# Designing a nanobody against HigB

The target is the mRNA interferase HigB from Pseudomonadota.

Target sequence: MHVITHARITEASQKWPHAQSALDGWYRIIKANDPKDFAAMKALFPAVDKVGKFYVFDIGGNKIRLIAVVMYKAKKVYIRHVLTHKEYDNENWKEG

Starting nanobody, numbered sequentially along the chain: EVQLVESGGGLVQAGGSLRLSCVASGIDISNHALAWYRQPPGNERDWVATIVRVGTIYADSVKGRFTVSRDNAKNTLYLQMNSLEPEDTATYYCWDQNKAIWGQGTLVTVSS

Computed backbone of the complex, before any changes:
Amino acid sequence: MHVITHARITEASQKWPHAQSALDGWYRIIKANDPKDFAAMKALFPAVDKVGKFYVFDIGGNKIRLIAVVMYKAKKVYIRHVLTHKEYDNENWKEG
Amino acid sequence: EVQLVESGGGLVQAGGSLRLSCVASGIDISNHALAWYRQPPGNERDWVATIVRVGTIYADSVKGRFTVSRDNAKNTLYLQMNSLEPEDTATYYCWDQNKAIWGQGTLVTVSS
């Protein structure tokens, strides 16, 4: 799937250098695969959760939450937020 | 205790082959996304290959020369390295994407 945009991964990796390999790993798996639905996405990422329209990915052993909107027919993943676990629990991200 | 332990590194002539192993203990890796990274001397850690339950992905620099595989019965990740070049000289690390843990690394030296 096409990630919109990779710049969000680069920015998050600079902000949390210890999460760089985990973010890179997520990006490479998404880029190389075209899952058709949530079940196929969960086969790639067993810990992925769906909260309304948002997909929530666990990155770096539950340290980072990557929040995305997935457009299966277009084969696109829109990164909406990249948050710490604490920022995610505050739920402010649901408004954007 | 959860550990990833790499082995199989060593000194090899250019054009030669090595097989690296990464044995996991304390976790079952059979459904995990697993990867090999390498760190050349004095450089950053670079991605080499990833294996997921449904496929494999390679860096362009190693495509056709390296093969990643797993043996679920042995809880082990492998990297078969063929047609080795001096540029492949690095410490090779096993990475579990799901748990975000590294192995300790195994040194591969390719002499010309």

All the structures here, and all verdicts on whether binding rises, falls or holds, come from computation rather than measurement.

## 1. Thr50→Asp

The binder's Thr50, in CDR2, rests against target Ile29. Is the Thr50→Asp mutant a gain or a loss for binding compared with the starting design?

Prediction: Seemingly a large gain. Asp50 forms a salt bridge with target Arg28, and the binder's framework Tyr37 moves its hydrogen bond from target Asp24 to that same arginine. Pairing the positive charge with a carboxylate probably outweighs the lost contact with Ile29. This mutant becomes the parent, the design on which further edits are made.

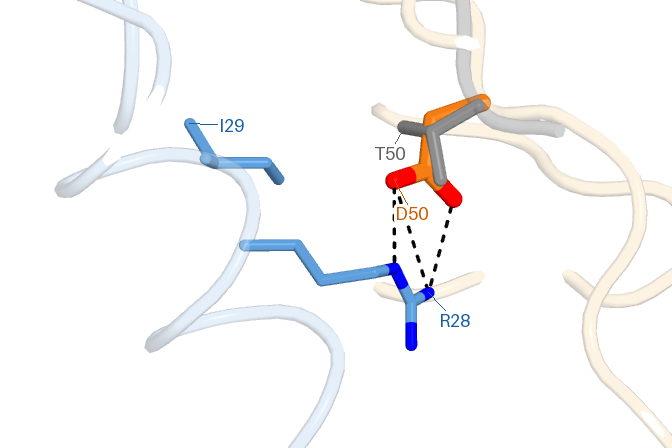
Thr50→Asp beside target Arg28 and Ile29, with the old side chain gray, the new one orange and target residues blue. Only one of the repeated predictions is pictured each time, with dashes for its possible hydrogen bonds; the text goes by what most predictions agree on, which may be fewer bonds.

## 2. Ala100→Arg

In the binder's CDR3, Ala100 lies against target Gly60. Does Ala100→Arg give the target a stronger partner than the parent?

Prediction: No, a far weaker one. The mutant has no reliable modelled placement, so its contacts are unknown. A methyl group can nestle against a glycine's backbone, where a long, charged side chain may not fit.

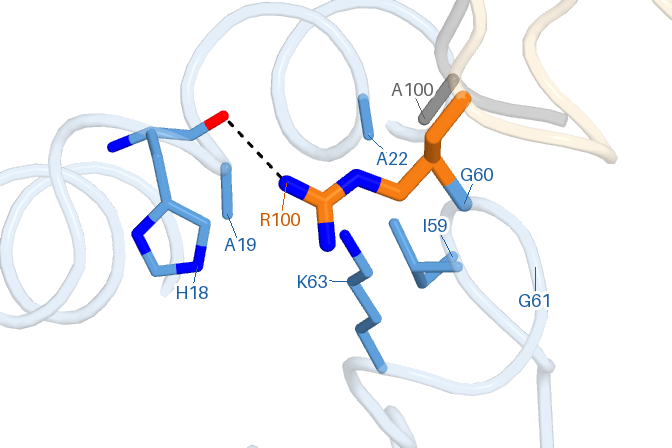
Ala100→Arg with nearby target residues, including Ala22, Gly60, Gly61 and Lys63.

## 3. Asp50→Trp

The parent's Asp50 is salt-bridged to target Arg28. Would Asp50→Trp strengthen how the binder grips the target?

Prediction: No, it greatly weakens the grip. Trp50 lies against target Gly25 and Ile29, but the salt bridge is gone, as is the hydrogen bond from binder Tyr37 to Arg28. Added nonpolar contact apparently cannot replace these polar links.

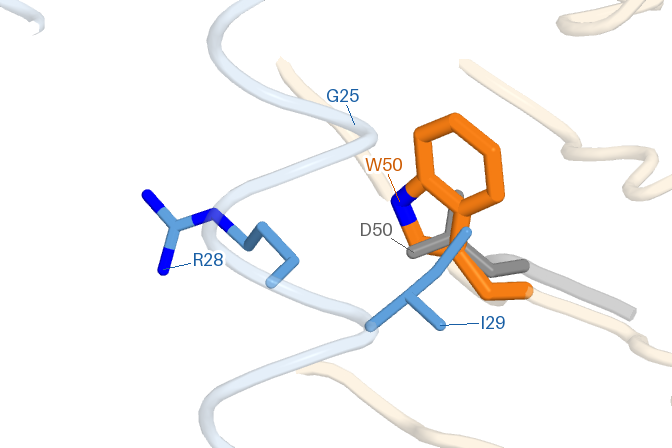
Asp50→Trp with target Gly25, Arg28 and Ile29.

## 4. Asn31→Glu and Ala100→Phe

The binder's Asn31, in CDR1, only grazes target Pro46, while Ala100 sits against target Gly60. How does a mutant with Asn31→Glu and Ala100→Phe bind compared with the parent?

Prediction: It binds much more weakly. Glu31 remains at the fringe of Pro46, and Phe100 touches target Ala22 as well as Gly60. Crowding at position 100 would agree with the arginine result, though the edits are not separated here.

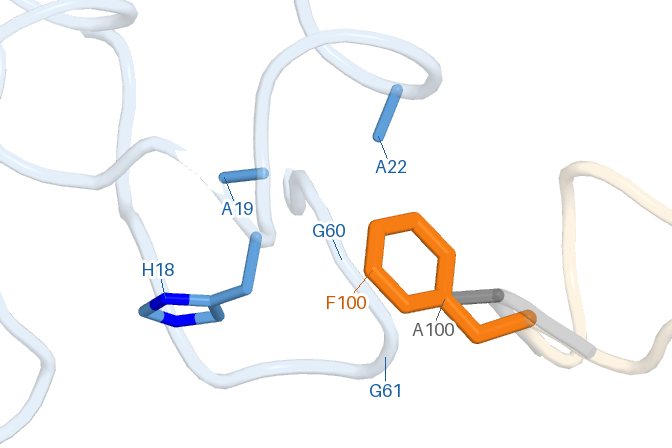
Ala100→Phe with target His18, Ala19, Ala22, Gly60 and Gly61.

## 5. Ala33→Asp and Gln97→Ser

Ala33 in the binder's CDR1 brushes target Ile29. Gln97 in CDR3 hydrogen-bonds to the backbone of target Ala22 and lies against Ala22 and Gly25. Are Ala33→Asp and Gln97→Ser together a gain or a loss?

Prediction: Seemingly a large loss. The binder docks differently, with Asp33 salt-bridging target Arg8 and Arg80, and Ser97 touching Tyr78 and hydrogen-bonding to Arg80. Serine may be too short for glutamine's original bond, or aspartate may be unwelcome near Ile29. New salt bridges alone need not mean a better design.

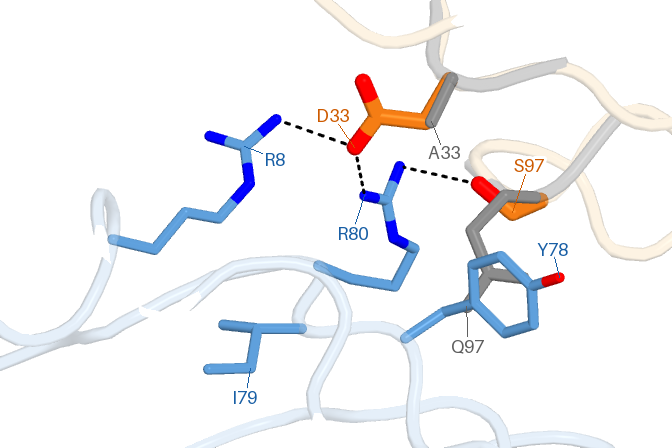
Gln97→Ser and Ala33→Asp with target Arg8, Tyr78 and Arg80, the parent laid onto the mutant's pose.

## 6. Arg53→Lys and Gln97→Glu

The binder's Arg53, in CDR2, makes glancing contact with target Ala43, and Gln97 bonds to the backbone of target Ala22. Do Arg53→Lys and Gln97→Glu give the target a stronger partner?

Prediction: No, a much weaker one, with no dependable docking arrangement. Glutamate resembles glutamine in shape but cannot normally donate a hydrogen bond to a backbone carbonyl. That could explain the loss, although the lysine may contribute.

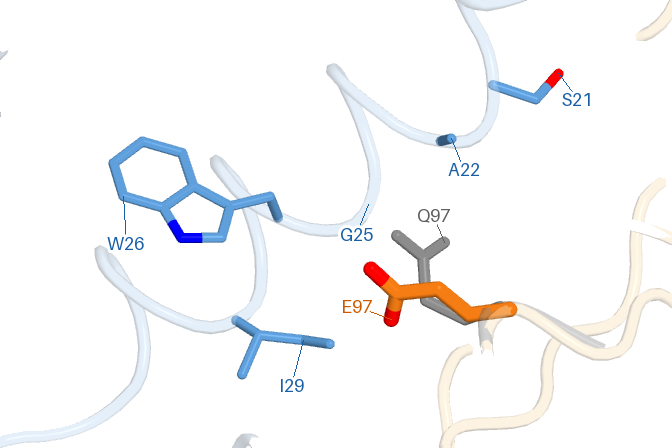
Gln97→Glu with target Ala22, Gly25 and their neighbors, the mutant laid onto the parent's pose.

## 7. Asn31→Pro and Asn98→Asp

The binder's Asn31 skims target Pro46, and Asn98 in CDR3 skims Pro46 and Gly61. Would Asn31→Pro with Asn98→Asp strengthen the grip?

Prediction: Yes, it strengthens binding. Both new residues remain marginal contacts, while binder Arg53 settles against target Ala43. Proline might stiffen CDR1, but the direct contacts explain little and neither edit can be credited alone. Both are carried into the new parent.

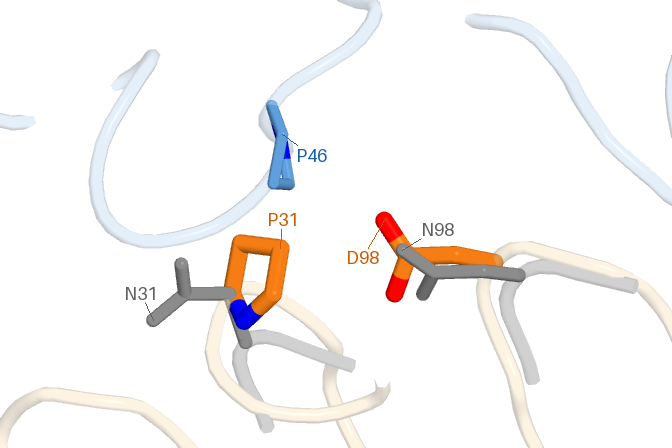
Asn98→Asp and Asn31→Pro with target Pro46.

## 8. Arg53→Tyr

The parent's Arg53 now rests on target Ala43. How does the Arg53→Tyr mutant bind by comparison?

Prediction: It binds more weakly. Tyr53 also rests on Ala43, so the contacts do not explain the drop. Arginine's flexibility and hydrogen-bond donors may suit this end of a target helix better than a rigid ring.

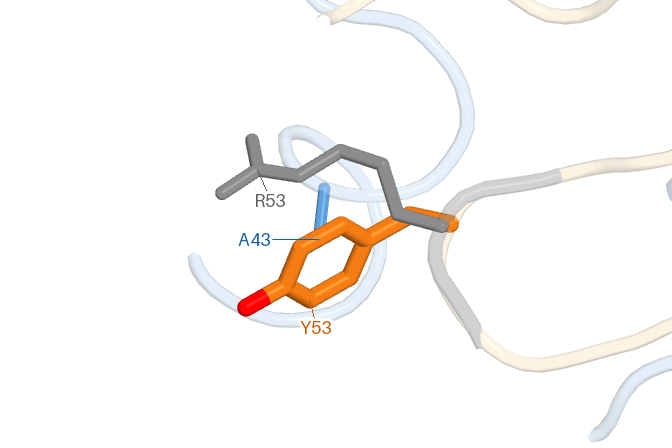
Arg53→Tyr beside target Ala43.

## 9. Val52→Thr and Val54→Leu

In the binder's CDR2, Val52 lies against target Ile29 and Leu44, while Val54 hardly reaches target Asn33 and Leu44. Are Val52→Thr and Val54→Leu a gain or a loss?

Prediction: Seemingly a gain. Thr52 keeps valine's branched shape and its contacts, and Leu54 now sits firmly against Leu44. Leucine's extra reach toward a nonpolar neighbor is a plausible reason, though threonine may also help. The parent takes on both edits.

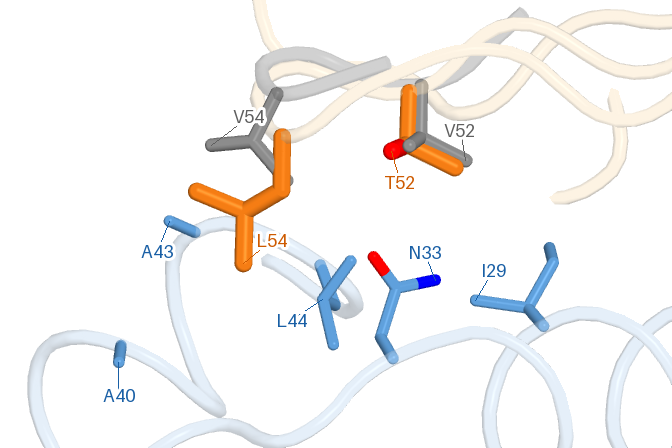
Val52→Thr and Val54→Leu with target residues including Ile29, Asn33 and Leu44.

## 10. Thr52→Val and Ile57→Glu

The binder's Thr52 touches target Ile29 and Leu44, and Ile57, also in CDR2, covers target Ile29 and Ala32. Do Thr52→Val and Ile57→Glu make a stronger partner than the parent?

Prediction: No, a far weaker one, whose position on the target is uncertain. Valine served at 52 in earlier parents, so suspicion falls mainly on placing a charged glutamate against a nonpolar patch. The pairing leaves that unproven.

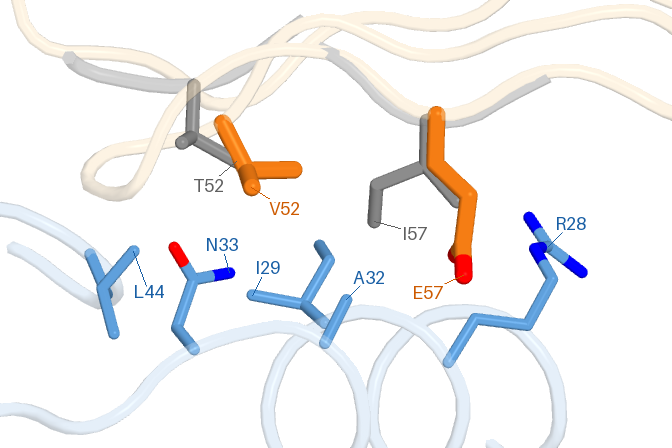
Ile57→Glu and Thr52→Val near target Ile29, Ala32 and Leu44, the mutant laid onto the parent's pose.

## 11. Leu54→Glu and Asp98→Ala

The parent's Leu54 meets target Leu44, and its Asp98 now leans on target Pro46. Would Leu54→Glu with Asp98→Ala strengthen the grip?

Prediction: No, binding stays roughly where it was. Glu54 still lies against Leu44, probably through the carbon stretch of its side chain, while Ala98 has no consistent contact. Unless the edits offset each other, reach matters more than charge at 54 and the Pro46 contact is dispensable. The parent is retained.

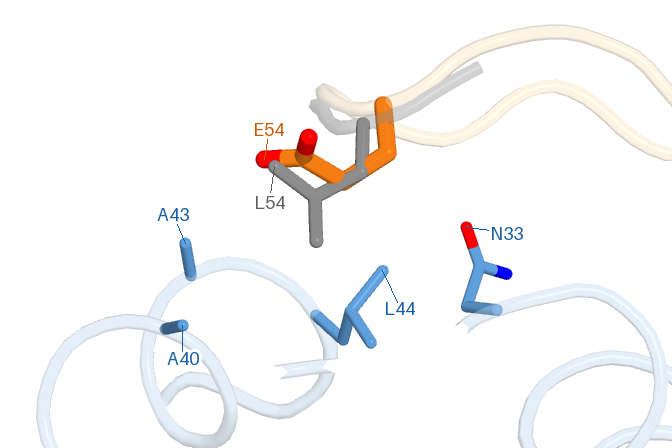
Leu54→Glu with target Asn33, Ala40, Ala43 and Leu44.

## 12. Arg53→Pro and Ile57→Val

In this parent, Arg53 rests on target Ala43 and hydrogen-bonds to the backbone of Lys42 and Ala43. Binder Ile57 covers target Ile29 and Ala32. How does a mutant with Arg53→Pro and Ile57→Val compare?

Prediction: It binds more weakly. Pro53 cannot donate those hydrogen bonds and only grazes Ala43, while the shorter Val57 loses Ile29 and scarcely reaches Ala32. Either retreat could account for the decline.

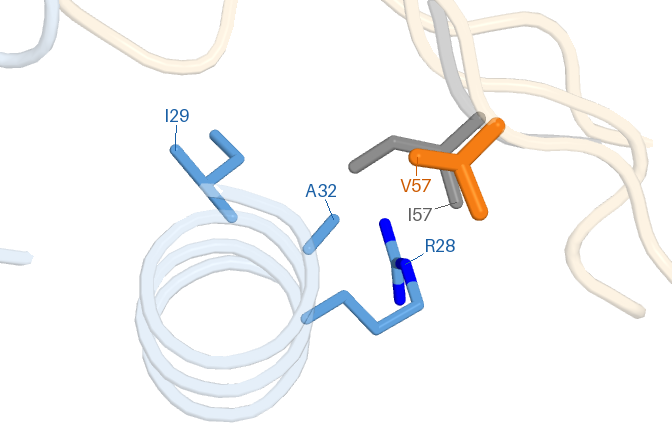
Ile57→Val with target Arg28, Ile29 and Ala32.

## 13. Arg53→Leu and Leu54→Trp

The binder's Arg53 bonds to the target backbone at Lys42 and Ala43, and Leu54 adjoins target Leu44. Are Arg53→Leu and Leu54→Trp a gain or a loss?

Prediction: Seemingly a large loss. The binder adopts another pose, with Trp54 against target Val69, Tyr78 and Arg80 and Leu53 holding no lasting contact. Losing arginine's hydrogen bonds, adding a bulky ring, or both may disfavor the original site.

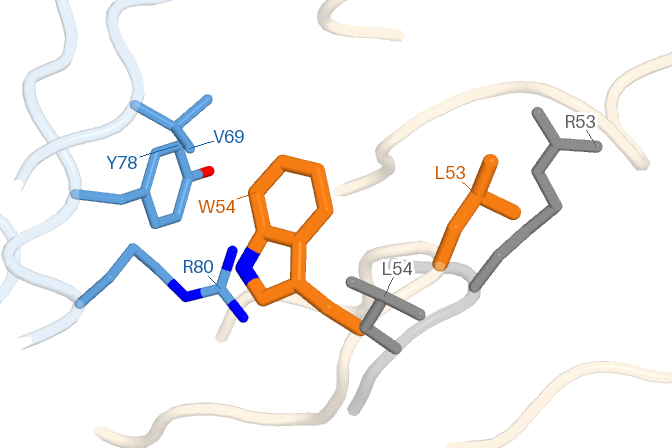
Leu54→Trp and Arg53→Leu with target Val69, Tyr78 and Arg80, the parent laid onto the mutant's pose.

## 14. Ala100→Asn

The parent's Ala100 sits against target Gly60. Does Ala100→Asn give the target a stronger partner?

Prediction: No, a much weaker one, for which no trustworthy pose emerges. Asparagine, arginine and phenylalanine differ in chemistry but are all larger than alanine, which suggests that space is the constraint here.

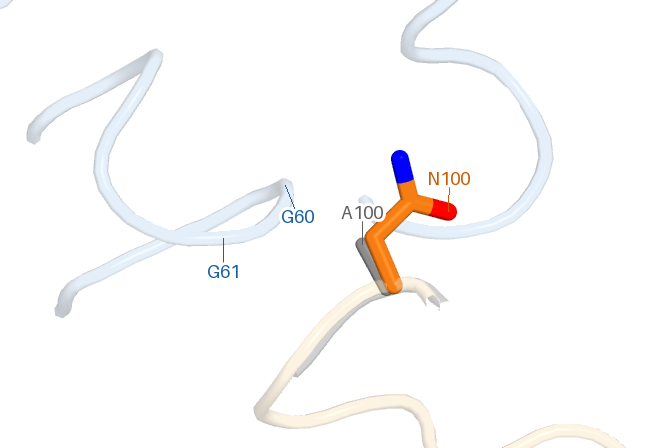
Ala100→Asn with target Gly60 and Gly61, the mutant laid onto the parent's pose.

## 15. Leu54→Thr and Ile57→Val

The binder's Leu54 contacts target Leu44, and Ile57 contacts target Ile29 and Ala32. Would Leu54→Thr with Ile57→Val strengthen the grip?

Prediction: No, it weakens the grip sharply, and the binder cannot be placed with confidence. Both edits shorten side chains that reach nonpolar target residues, so CDR2 probably loses much of its hold. Their separate shares are unknown.

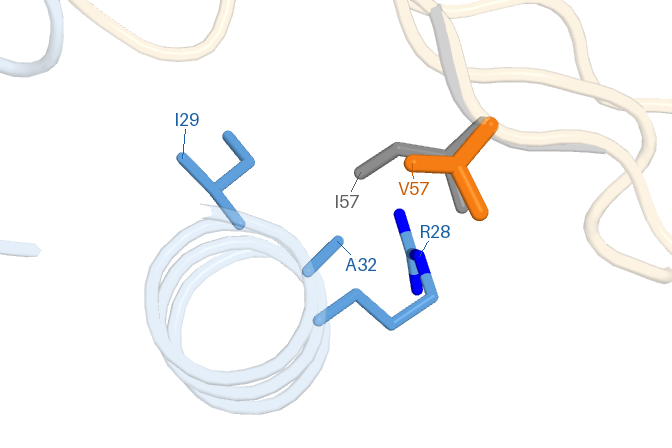
Ile57→Val with target Arg28, Ile29 and Ala32, the mutant laid onto the parent's pose.

## 16. Thr52→Ile and Gln97→Met

The binder's Thr52 spans target Ile29 and Leu44, while Gln97 lies along target Ala22 and Gly25, bonding to the Ala22 backbone. How does a mutant with Thr52→Ile and Gln97→Met compare with the parent?

Prediction: It binds far more weakly. Ile52 keeps only Ile29, Met97 lies against Gly25 and Ile29 without the hydrogen bond, and binder Asp98 loses its hold on target Pro46. The missing bond is a likely factor, as with serine and glutamate, though Gln97 is not edited alone in any of these mutants.

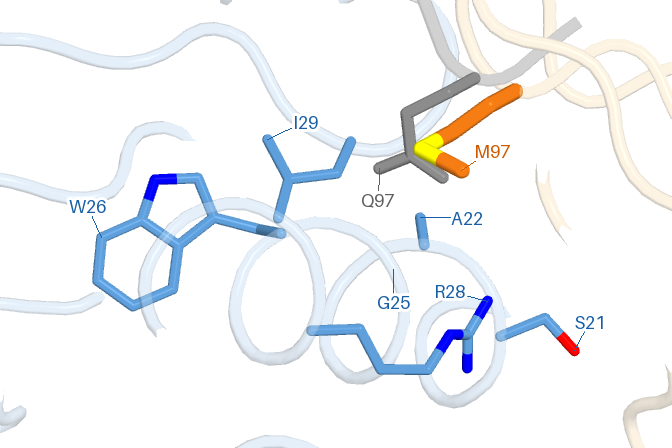
Gln97→Met with target residues including Ala22, Gly25 and Ile29.

## 17. Thr52→Val and Asp98→Asn

The parent's Thr52 touches target Ile29 and Leu44, and Asp98 touches target Pro46. Are Thr52→Val and Asp98→Asn, which both restore starting residues, a gain or a loss?

Prediction: Seemingly a large loss. Val52 touches Ile29 but not Leu44, and Asn98 only brushes Pro46 and Gly61. These modest changes do not fully explain the size of the drop. Since alanine at 98 is tolerated in mutant 11, threonine at 52 may matter once Leu54 is present.

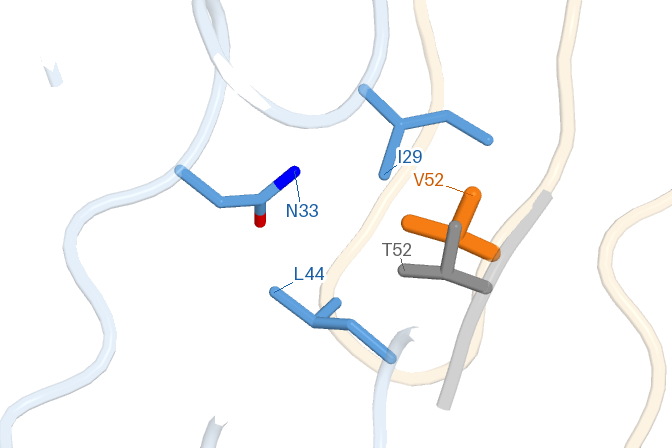
Thr52→Val with target Ile29, Asn33 and Leu44.

## 18. Leu54→Ser

The binder's Leu54 lies against target Leu44. Does Leu54→Ser give the target a stronger partner than the parent?

Prediction: No, a far weaker one. The pose shifts and Ser54 finds no stable contact, while binder Thr52 loses target Leu44 and Asp98 loses Pro46. This lone edit suggests that a side chain long enough to reach Leu44, such as leucine or glutamate, helps seat the whole binder.

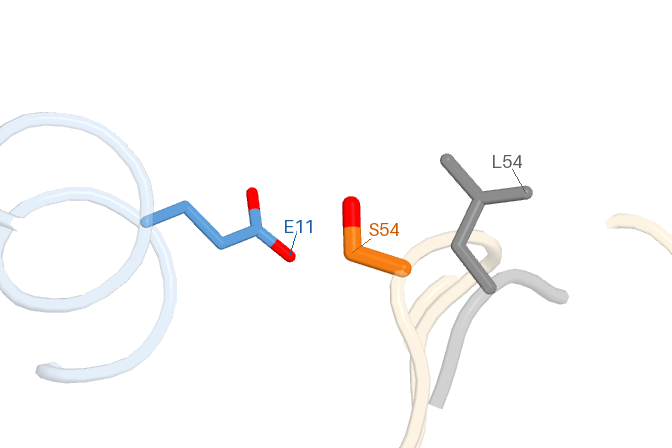
Leu54→Ser with target Glu11, the parent laid onto the mutant's pose.

## What HigB wants from a binder

The best design overall is mutant 9, carrying Asn31→Pro, Thr50→Asp, Val52→Thr, Val54→Leu and Asn98→Asp. It has a confidently modelled interface and is predicted to bind far better than the starting nanobody.

Final sequence: EVQLVESGGGLVQAGGSLRLSCVASGIDISPHALAWYRQPPGNERDWVADITRLGTIYADSVKGRFTVSRDNAKNTLYLQMNSLEPEDTATYYCWDQDKAIWGQGTLVTVSS

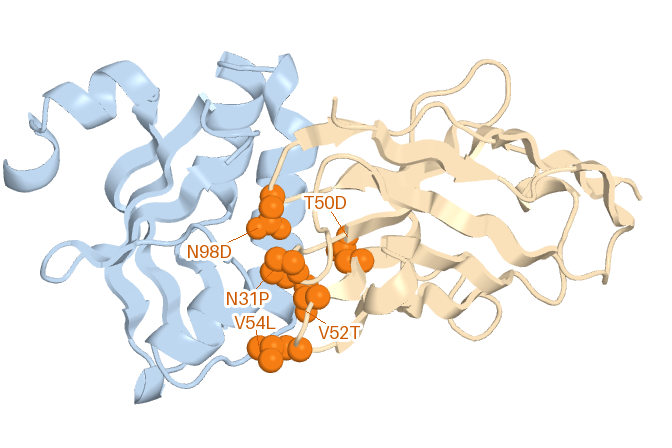
The whole final complex, with the target pale blue, the binder pale orange and side chains that differ from the start as orange spheres.

The predictions favor an acidic side chain at binder position 50, facing target Arg28 alongside framework Tyr37 and Trp47. On the nonpolar patch of target Ile29, Ala32 and Leu44, they favor a compact threonine at 52, a full-length isoleucine at 57 and leucine's reach at 54. Arg53 supplies hydrogen bonds to the target backbone at Lys42 and Ala43.

In CDR3, they favor a hydrogen-bond donor of glutamine's length at 97, for the backbone of target Ala22, and a small alanine at 100, against Gly60. Binder Trp95 and Trp102 cover target Ser21, but no mutant tests them. Pro31 and Asp98 help as a pair, though their individual roles are unclear.

The predictions argue against giving up the Arg28 salt bridge, enlarging position 100, replacing Arg53 or shortening position 54. Less certainly, because the evidence comes from paired edits, they also disfavor replacing Thr52 or Gln97, putting a bulky ring at 54, and shortening or charging position 57.